User: The target is a bacterial adenylate cyclase, possibly one domain of it: MPSNIEIKARLSNPQRQHALAQQLADGPAVIIPQRDTFFPCPQGRLKLREFPGADAPAELILYRRADQPGPKQSEYQILAMPQPEESRAFLSAALGTLRTVRKTRTLYMRGQTRIHLDEVEGLGSFLELEVVLREGQTAADGQAVAEELLRLLEIPADALISGAYADLLAAQAAT

The starting binder is a nanobody, numbered sequentially along its chain: QVQLQESGGGLVQPGGSLRLSCAASGTLIFLRDFGWYRQAPGKERELVASIAINGKTKYAESVEGRFTISRDNVKNTLYLQMNSLKPEDTAMYYCRDEDSESWGQGTQVTVSS

The predicted pose of the binder on its target:
């Protein structure tokens, strides 16, 4: 199974983080529009991630992760879904839909780390770090990389969050 | 559960061409860093070509100008076009998902007259 350390944070001034991330990046930013559809799943969290405009398969993703702020290790499974629209319709008919999240992700790459700056419709701006663990690396090694990047990106500890965007949208709608 | 399956290897004369394919499951190629590696008998496995999520490619000096890495997002398949093949290109060729460090089982390329 793939292993990553993941951190999420809210951003109040995303322009600053875009500038810092571009300085840190190994190359140009990549813009990735996404539509995530979440389905009921007894075994964890199940979503279909589509890439509007990319003429690419969707990802059907099953995962769990530790519910704590700061650097985290995630486990997940991914199936490529070659017919995204049909897959969404089929899964929605079979399981129902909990939430849809639309976002535009700007990806900055630095070594083994992905710095995601997300604009999430209905929620605002976020940062997500994804540190991919290489063979021979521990979770502690990845956590150290993530913590250094939080410092360099000027992310304060009180900006860190632990919820999925779908959960944050659901909480927002309830108020 | 990344699974990678290479194909397209075989026996070819010097100067000939082959196209290797790597079919992926459990990962989307356009969202990951991928590479082609090779290992000749008695030698260490070496990077031949790589493609990053942002499309940036990189080649070993010994193959630059002759080999081209590419991907087909619809088919979720990685390719290595090998032109002007030389006997020293003889090796087992592997694709690798750099993020998960998963390897395919390899496909043999043999260049001899």
């Amino acid at each position: 199974m793939p292993s990553n350390i993941e951190i999420k944070a809210r951003l109040s001034n995303p322009q600053r983080q875009h500038a810092l991330a571009q300085q840190l990046a190994d190359g140009p930013a990549v813009i990735i529009p996404q539509r995530d559809t979440f389905f009921p799943c007894p075994q964890g969290r199940l979503k279909l991630r589509e890439f509007p405009g990319a003429d690419a398969p969707a990802e059907l993703i099953l995962y769990r992760r530790a519910d704590q702020p700061g650097p985290k290790q995630s486990e997940y499974q991914i199936l490529a879904m070659p017919q995204p629209e049909e897959s969404r319709a089929f899964l929605s008919a079979a399981l129902g839909t909990l939430r849809t999240v639309r976002k535009t992700r700007t990806l900055y790459m630095r070594g083994q780390t992905r710095i995601h700056l997300d604009e999430v419709e209905g929620l605002g701006s976020f940062l997500e770090l994804e540190v991919v663990l290489r063979e021979g690396q521990t979770a502690a090694d990845g956590q150290a990389v993530a913590e250094e990047l939080l410092r360099l990106l000027e992310i304060p500890a009180d900006a860190l969050i632990s919820g999925a965007y779908a959960d944050l949208l659901a909480a927002q709608a309830a108020t | 559960q990344v699974q990678l399956q290479e194909s397209g290897g075989g026996l070819v004369q010097p100067g000939g061409s082959l196209r290797l394919s790597c079919a992926a499951s459990g990962t989307l190629i356009f969202l990951r860093d991928f590479g082609w590696y090779r290992q000749a008998p008695g030698k260490e496995r070496e990077l031949v070509a790589s493609i990053a999520i942002n499309g940036k490619t990189k080649y070993a000096e010994s193959v630059e100008g002759r080999f081209t890495i590419s991907r087909d997002n619809v088919k979720n398949t990685l390719y290595l076009q090998m032109n002007s093949l030389k006997p020293e290109d003889t090796a087992m060729y592997y694709c690798r998902d750099e993020d998960s460090e998963s390897w395919g089982q390899g496909t043999q390329v043999t260049v001899s007259s």

All structures and outcomes here come from computed predictions, not measurements.

What does Arg32→Tyr in the binder do to affinity for the target?

Reply: It greatly reduces predicted affinity, so the starting design remains the reference, our best so far. Arg32, in the binder's CDR1 loop, only grazes target Glu59 and Ile78. The variant cannot be placed reliably on the target, and those faint contacts don't explain why.

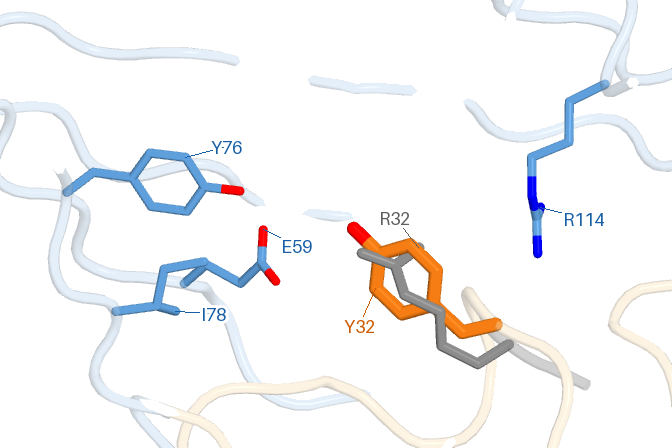
Arg32→Tyr near target Glu59, Ile78 and Arg114, with the old side chain gray, the new one orange and target residues blue. The close-ups each come from a single predicted structure, whose polar contacts are dashed; only those that persist from model to model count as bonds in the text.

User: Would Ile53→Val/Asn54→Trp tighten or loosen the grip on the target?

Reply: Tighten it considerably, by prediction, and this becomes the reference. In CDR2, Val53 keeps isoleucine's contact with target Leu107 and adds Met109. Where Asn54 only skimmed the surface, Trp54 lies against target Asp26, Gly27, Pro28 and Met109. A broad ring plausibly suits the exposed backbone and proline of that loop, though this trial cannot separate the substitutions.

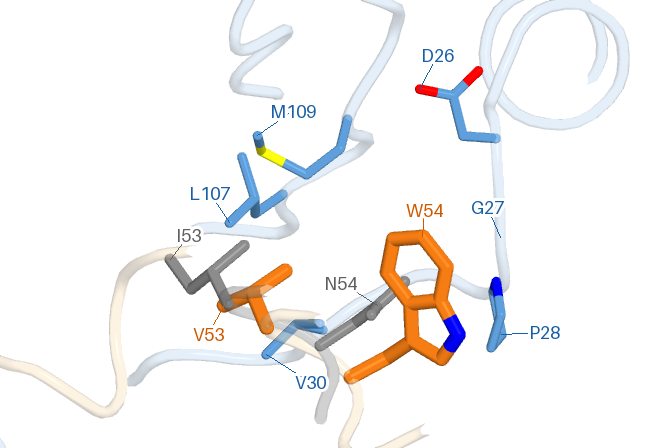
Ile53→Val/Asn54→Trp beside target Asp26, Gly27, Pro28, Leu107 and Met109.

User: Does Leu28→Asn/Leu31→Thr make this binder stickier?

Reply: No, it is predicted to be much less sticky. In CDR1, Leu28 rests on target Phe51, Pro57, Glu59 and Ala80, whereas Asn28 keeps only Glu59, adding a hydrogen bond. Thr31 retains the backbone hydrogen bond to target Arg114 but loses leucine's packing against Ile32 and Phe51. CDR3 also loses hydrogen bonds to target Arg134 and Glu135. Uncovering the hydrophobic patch around Phe51 probably costs more than the new bond repays.

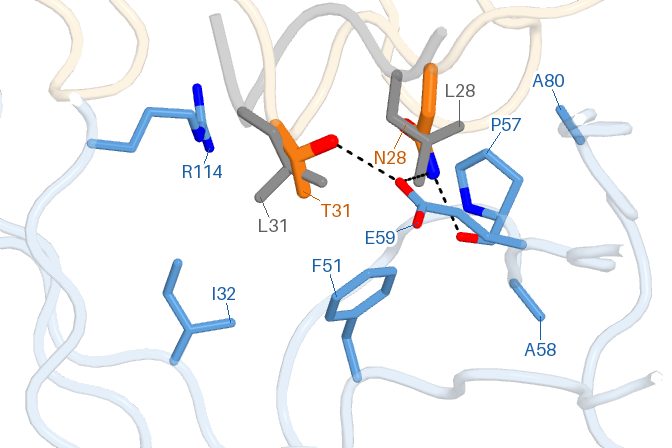
Leu28→Asn/Leu31→Thr among target Ile32, Phe51, Pro57, Glu59 and Arg114.

User: Is Gly26→Glu/Ser100→Ala better, worse or the same as the reference?

Reply: Far worse in predicted binding. In the reference, Gly26 of CDR1 brushes target Ile78, and Ser100 of CDR3 sits against target Pro2. No dependable bound arrangement emerges for the variant, and neither substitution can be singled out.

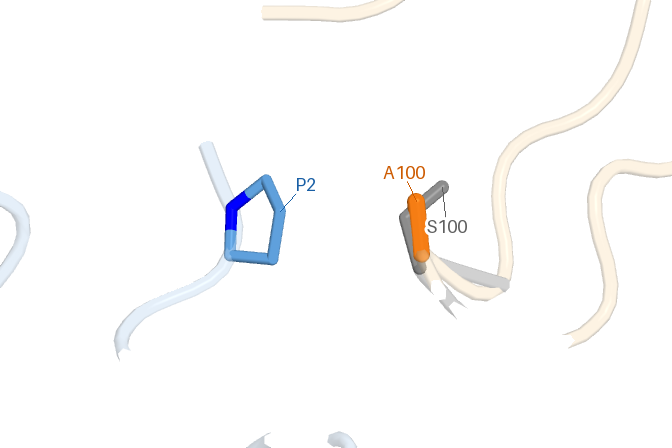
Ser100→Ala near target Pro2, with the variant laid onto the reference's pose.

User: True or false: with Ser100→Arg, the binder binds just as well as the reference.

Reply: False; it is predicted to bind better, and Arg100 is carried forward. Serine's packing against target Pro2 gives way to glancing contacts with Pro2, Tyr76 and Val132. Elsewhere, binder Arg32 settles against target Arg114, while binder Glu98 loses a backbone hydrogen bond to target Arg134. These mixed changes don't clearly explain the gain.

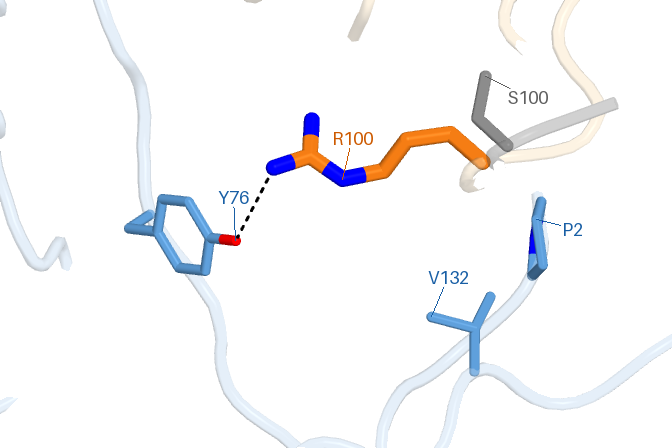
Ser100→Arg beside target Pro2, Tyr76 and Val132.

User: What's the likely effect of Trp54→Asn?

Reply: A large predicted loss in binding. Tryptophan's packing on target Asp26, Gly27, Pro28 and Met109 dwindles to light touches, and binder Phe30 and Arg32 lose their packing on target Ala54 and Arg114, respectively. Because Val53 stays, this reversal shows that Trp54 matters in its own right.

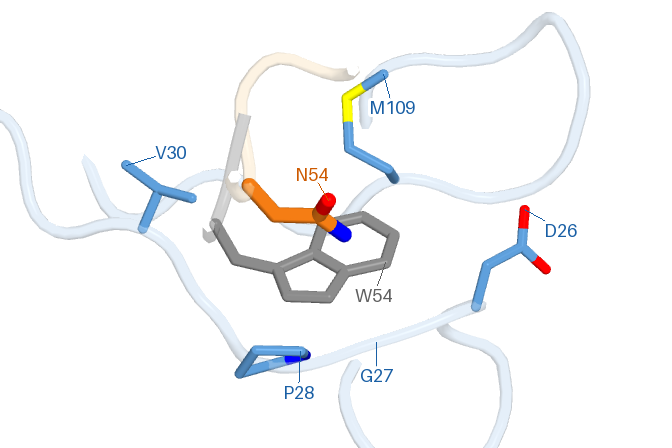
Trp54→Asn beside target Asp26, Gly27, Pro28, Val30 and Met109.

User: What does Trp54→Ala do to affinity?

Reply: It reduces predicted affinity, though less severely than asparagine does. Ala54 scarcely reaches target Pro28 and Val30, and binder Val53 shifts from target Leu107 to Val30. A methyl group is presumably too small to cover the surface that the ring covers.

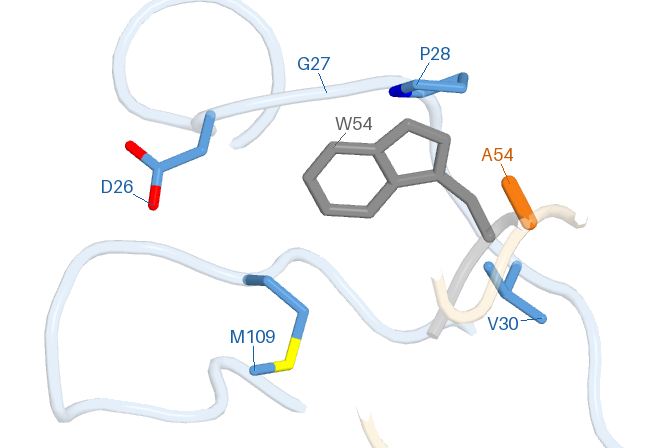
Trp54→Ala with target Asp26, Gly27, Pro28, Val30 and Met109.

User: Would Phe30→Trp tighten or loosen the grip?

Reply: Neither, the prediction suggests, so the reference keeps Phe30. Either ring at this CDR1 position lies against target Phe51, Ala54 and Ala56. The larger one finds no new partner, which may be why it adds nothing.

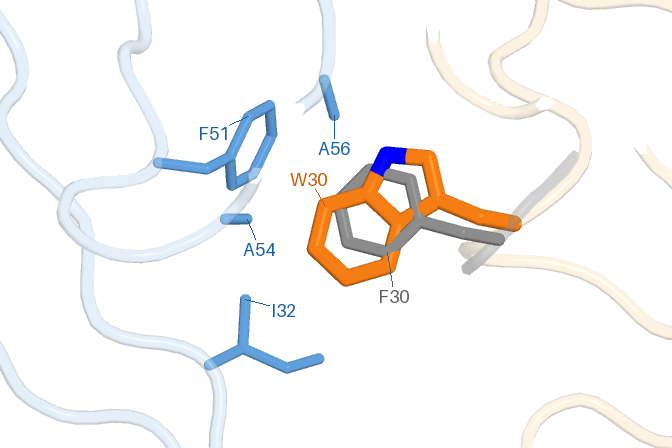
Phe30→Trp near target Ile32, Phe51, Ala54 and Ala56.

User: Does Trp54→Asn/Glu101→Gln make the binder stickier?

Reply: No, much less sticky as modelled. Asn54 again only skims tryptophan's site. In CDR3, Glu101 has a salt bridge with target Arg134 and a hydrogen bond to the backbone of Glu135, whereas neutral Gln101 just grazes target Leu133. Binder Lys56 gains a hydrogen bond to the backbone of target Asp26. Trp54→Asn is already very costly alone, so glutamine's share is uncertain.

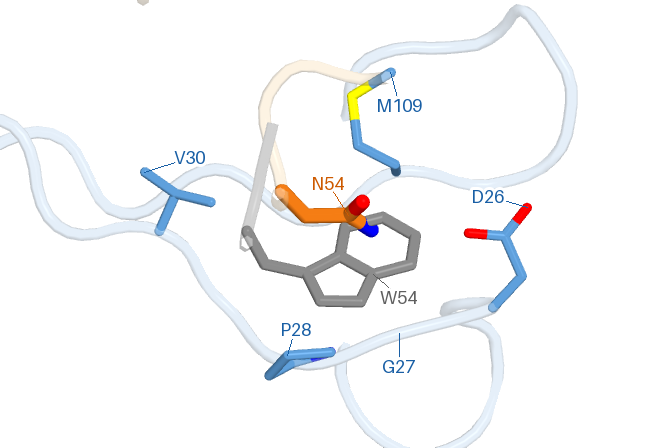
Trp54→Asn in the double variant, near target Asp26, Gly27, Pro28 and Met109.

User: Is Leu28→Pro/Asp33→Gln better, worse or the same for binding?

Reply: About the same by prediction, and the reference stands. Pro28 keeps target Glu59 but trades leucine's contacts with Phe51 and Pro57 for Ile78. Binder position 33, also in CDR1, hardly meets target Met109 with either side chain. Binder Arg32 exchanges packing on target Arg114 for a salt bridge with Glu59, while binder Leu31 and Val53 lose target Phe51 and Leu107, respectively. The gains and losses may cancel.

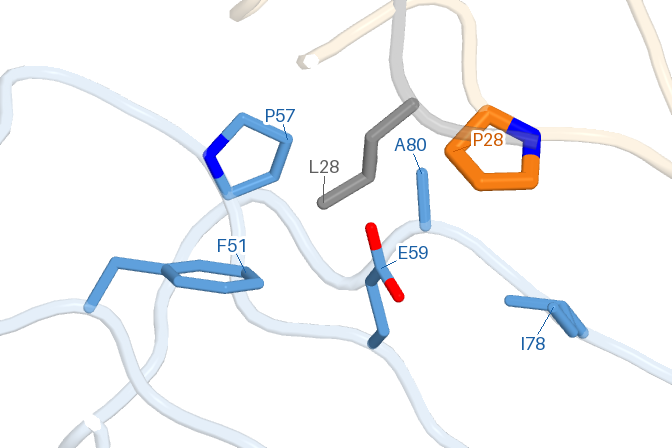
Leu28→Pro among target Phe51, Pro57, Glu59, Ile78 and Ala80.

User: True or false: with Phe30→Leu/Val53→His, the binder binds just as well as the reference.

Reply: False; it is predicted to bind far less well. Phe30 normally meets target Phe51, Ala54 and Ala56, and Val53 meets target Leu107 and Met109. Removing a ring from one nonpolar patch and bringing a more polar side chain to the other could each hurt, but the variant has no trustworthy placement to check this against.

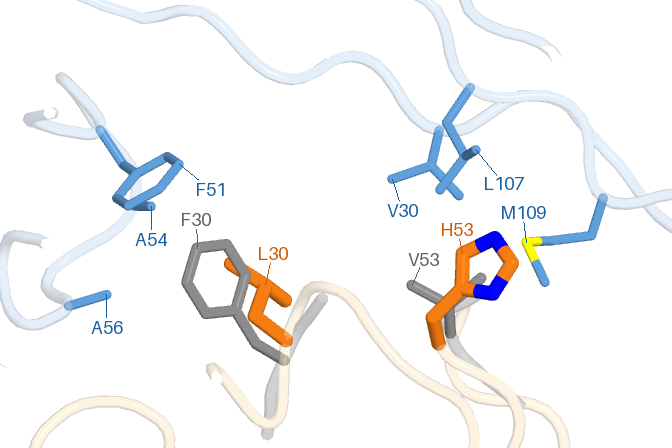
Phe30→Leu/Val53→His laid onto the reference's pose, near target Phe51, Ala54, Ala56, Leu107 and Met109.

User: What's the likely effect of Leu28→Lys/Phe30→Trp?

Reply: A loss in binding is expected. Lys28 keeps target Phe51 and forms a salt bridge with Glu59, but loses leucine's contact with Pro57. Trp30 adds target Ile32 to phenylalanine's partners. Binder Arg32 also gains a salt bridge with target Glu130. Since Phe30→Trp alone changes little, suspicion falls on lysine or the combination; holding a charge beside a hydrophobic patch may cost more than the salt bridges return.

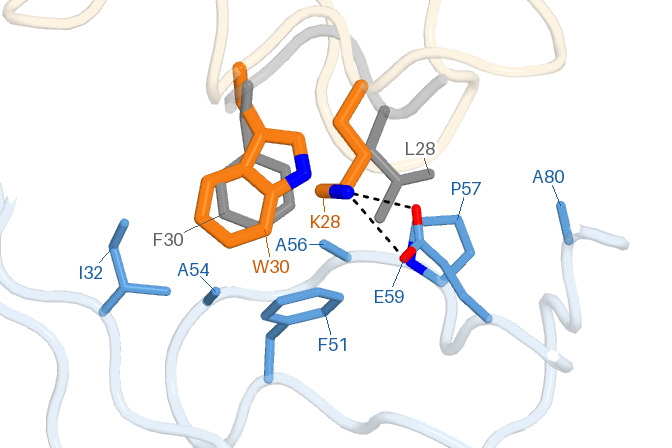
Leu28→Lys/Phe30→Trp among target Ile32, Phe51, Ala56, Pro57 and Glu59.

User: What does Arg32→Tyr/Asp33→Asn do to affinity?

Reply: It raises predicted affinity, and both substitutions join the reference. Arg32 holds its positive charge close to target Arg114, whereas Tyr32 packs there uncharged, plausibly relieving repulsion. Asn33, like aspartate, only brushes target Met109. Binder Glu98 regains its backbone hydrogen bond to target Arg134, and binder Asp99 loses its salt bridge with target Arg114.

Charge relief cannot be the whole story, because Arg32→Tyr alone fares very badly in the starting design. Its effect seems to depend on Asn33, on the substitutions adopted in between, or on both.

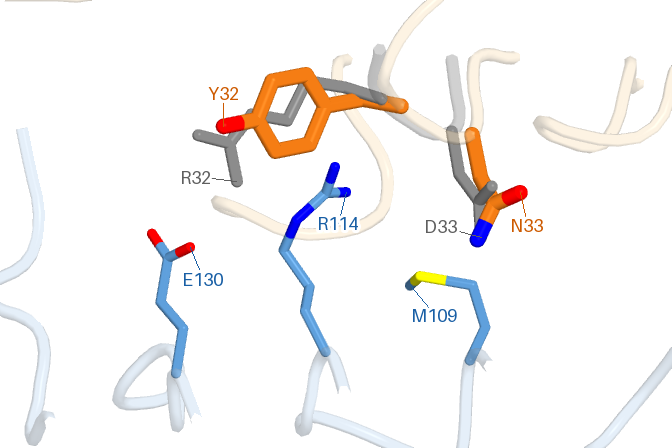
Arg32→Tyr/Asp33→Asn near target Met109, Arg114 and Glu130.

User: Would Trp54→Asp/Glu101→Gln tighten or loosen the grip?

Reply: Loosen it sharply, according to the prediction. Asp54 makes only faint contact with target Pro28 and Val30, giving up the ring's packing. Gln101 leaves target Arg134 and Glu135 to rest on Val132 and hydrogen-bond with Asn4 and the Leu133 backbone. Binder Glu98 and Asp99 lose their backbone bonds to target Arg134, although Asp99 recovers its salt bridge. Losing tryptophan could account for much of the drop.

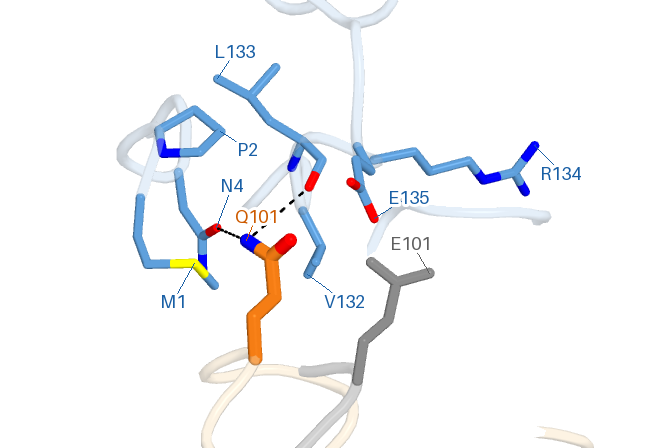
Glu101→Gln among target Asn4, Val132, Leu133, Arg134 and Glu135.

User: Does Leu31→Asn/Glu101→Tyr make the binder stickier?

Reply: No, it is computed to be far less sticky. Asn31 keeps the backbone bond to target Arg114 but loses leucine's hold on Ile32 and Phe51. Tyr101 lies along target Val132, Leu133 and Arg134 without glutamate's hydrogen bond to Glu135, and binder Glu98 and Asp99 again lose their backbone bonds. Both loops are disturbed, so either substitution could be responsible.

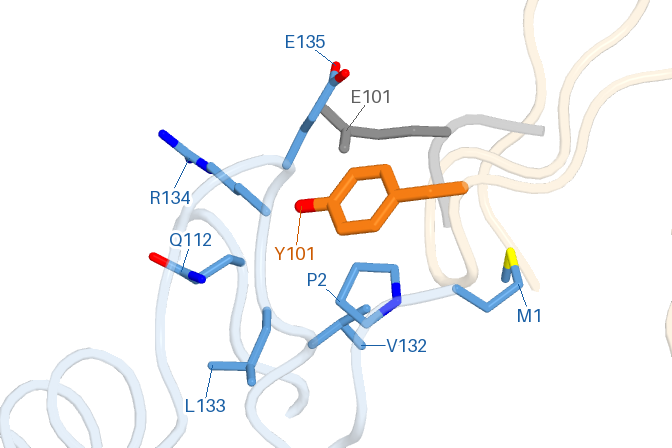
Glu101→Tyr beside target Val132, Leu133, Arg134 and Glu135.

User: Is Leu31→Ile better, worse or the same as the reference?

Reply: Much worse in predicted binding. Ile31 still meets target Ile32 and Phe51 and keeps the backbone bond to Arg114, so its own contacts don't explain the loss. Farther away, binder Val53 loses target Met109, and binder Asp99 swaps its backbone bond to target Arg134 for a salt bridge with Arg114. Isoleucine branches closer to the backbone than leucine, which may alter how the binder sits.

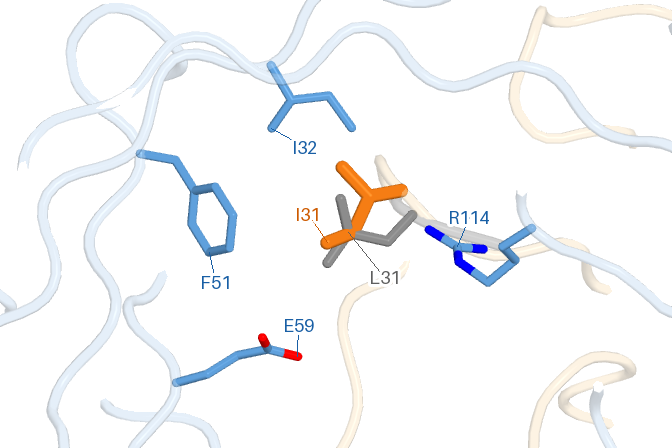
Leu31→Ile among target Ile32, Phe51, Glu59 and Arg114.

User: True or false: with Leu31→Glu/Glu101→Trp, the binder binds just as well as the reference.

Reply: False; its predicted binding is far weaker. Glu31 keeps target Phe51 and the backbone bond to Arg114, but loses Ile32 and brings a negative charge near Glu59, probably causing repulsion. Trp101 rests on target Arg134 and Glu135 without glutamate's hydrogen bond, and the backbone bonds from binder Glu98 and Asp99 disappear. The two substitutions' shares cannot be separated.

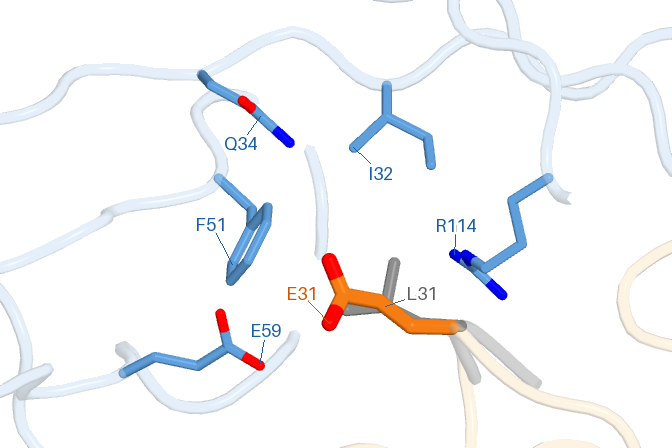
Leu31→Glu near target Ile32, Gln34, Phe51, Glu59 and Arg114.

User: What's the likely effect of Leu31→Phe?

Reply: A large loss in predicted binding. Phe31 keeps target Ile32 and the backbone bond, but leans on target Arg114 instead of Phe51. Together with the isoleucine result, this suggests that the site needs leucine's shape as well as its hydrophobicity.

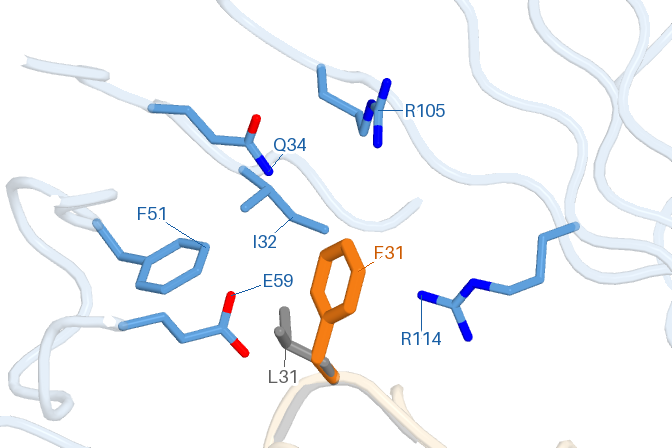
Leu31→Phe among target Ile32, Phe51, Arg105 and Arg114.

User: Which design is best overall?

Reply: The one carrying Arg32→Tyr/Asp33→Asn/Ile53→Val/Asn54→Trp/Ser100→Arg. It is predicted to bind far better than the starting design, with a confidently modelled interface.

Its sequence is: QVQLQESGGGLVQPGGSLRLSCAASGTLIFLYNFGWYRQAPGKERELVASIAVWGKTKYAESVEGRFTISRDNVKNTLYLQMNSLKPEDTAMYYCRDEDRESWGQGTQVTVSS

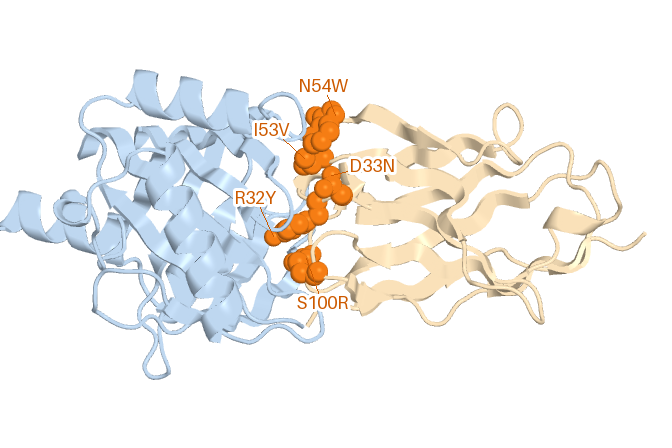
The whole final complex, with the target pale blue, the binder pale orange and the side chains that differ from the start as orange spheres.

User: What does this target want from a binder?

Reply: The predictions favor well-fitted nonpolar side chains on two patches. Around target Phe51, they favor leucine at binder position 31, where even isoleucine or phenylalanine is very costly. Binder position 30 accepts phenylalanine or tryptophan, and 28 appears to prefer a nonpolar residue, either leucine or, alongside Gln33, proline. On the other patch, they favor a broad tryptophan at binder position 54 over target Asp26, Gly27, Pro28 and Met109, with binder Val53 against target Leu107 and Met109.

Near target Arg114, the favored binder pair is the uncharged Tyr32 and Asn33, at least with the other adopted substitutions present. In CDR3, arginine is favored over serine at 100, and the best design has Glu98, Asp99 and Glu101 hydrogen-bonding to the target loop at Arg134 and Glu135. Keeping Glu101 looks prudent, although it is never changed alone.

The predictions argue against small side chains at binder position 54, against reshaping Leu31 and, less certainly, against polar or charged residues at 28 or 31. They also caution against trading close packing for a new hydrogen bond or salt bridge, since several variants gain one and still fare worse.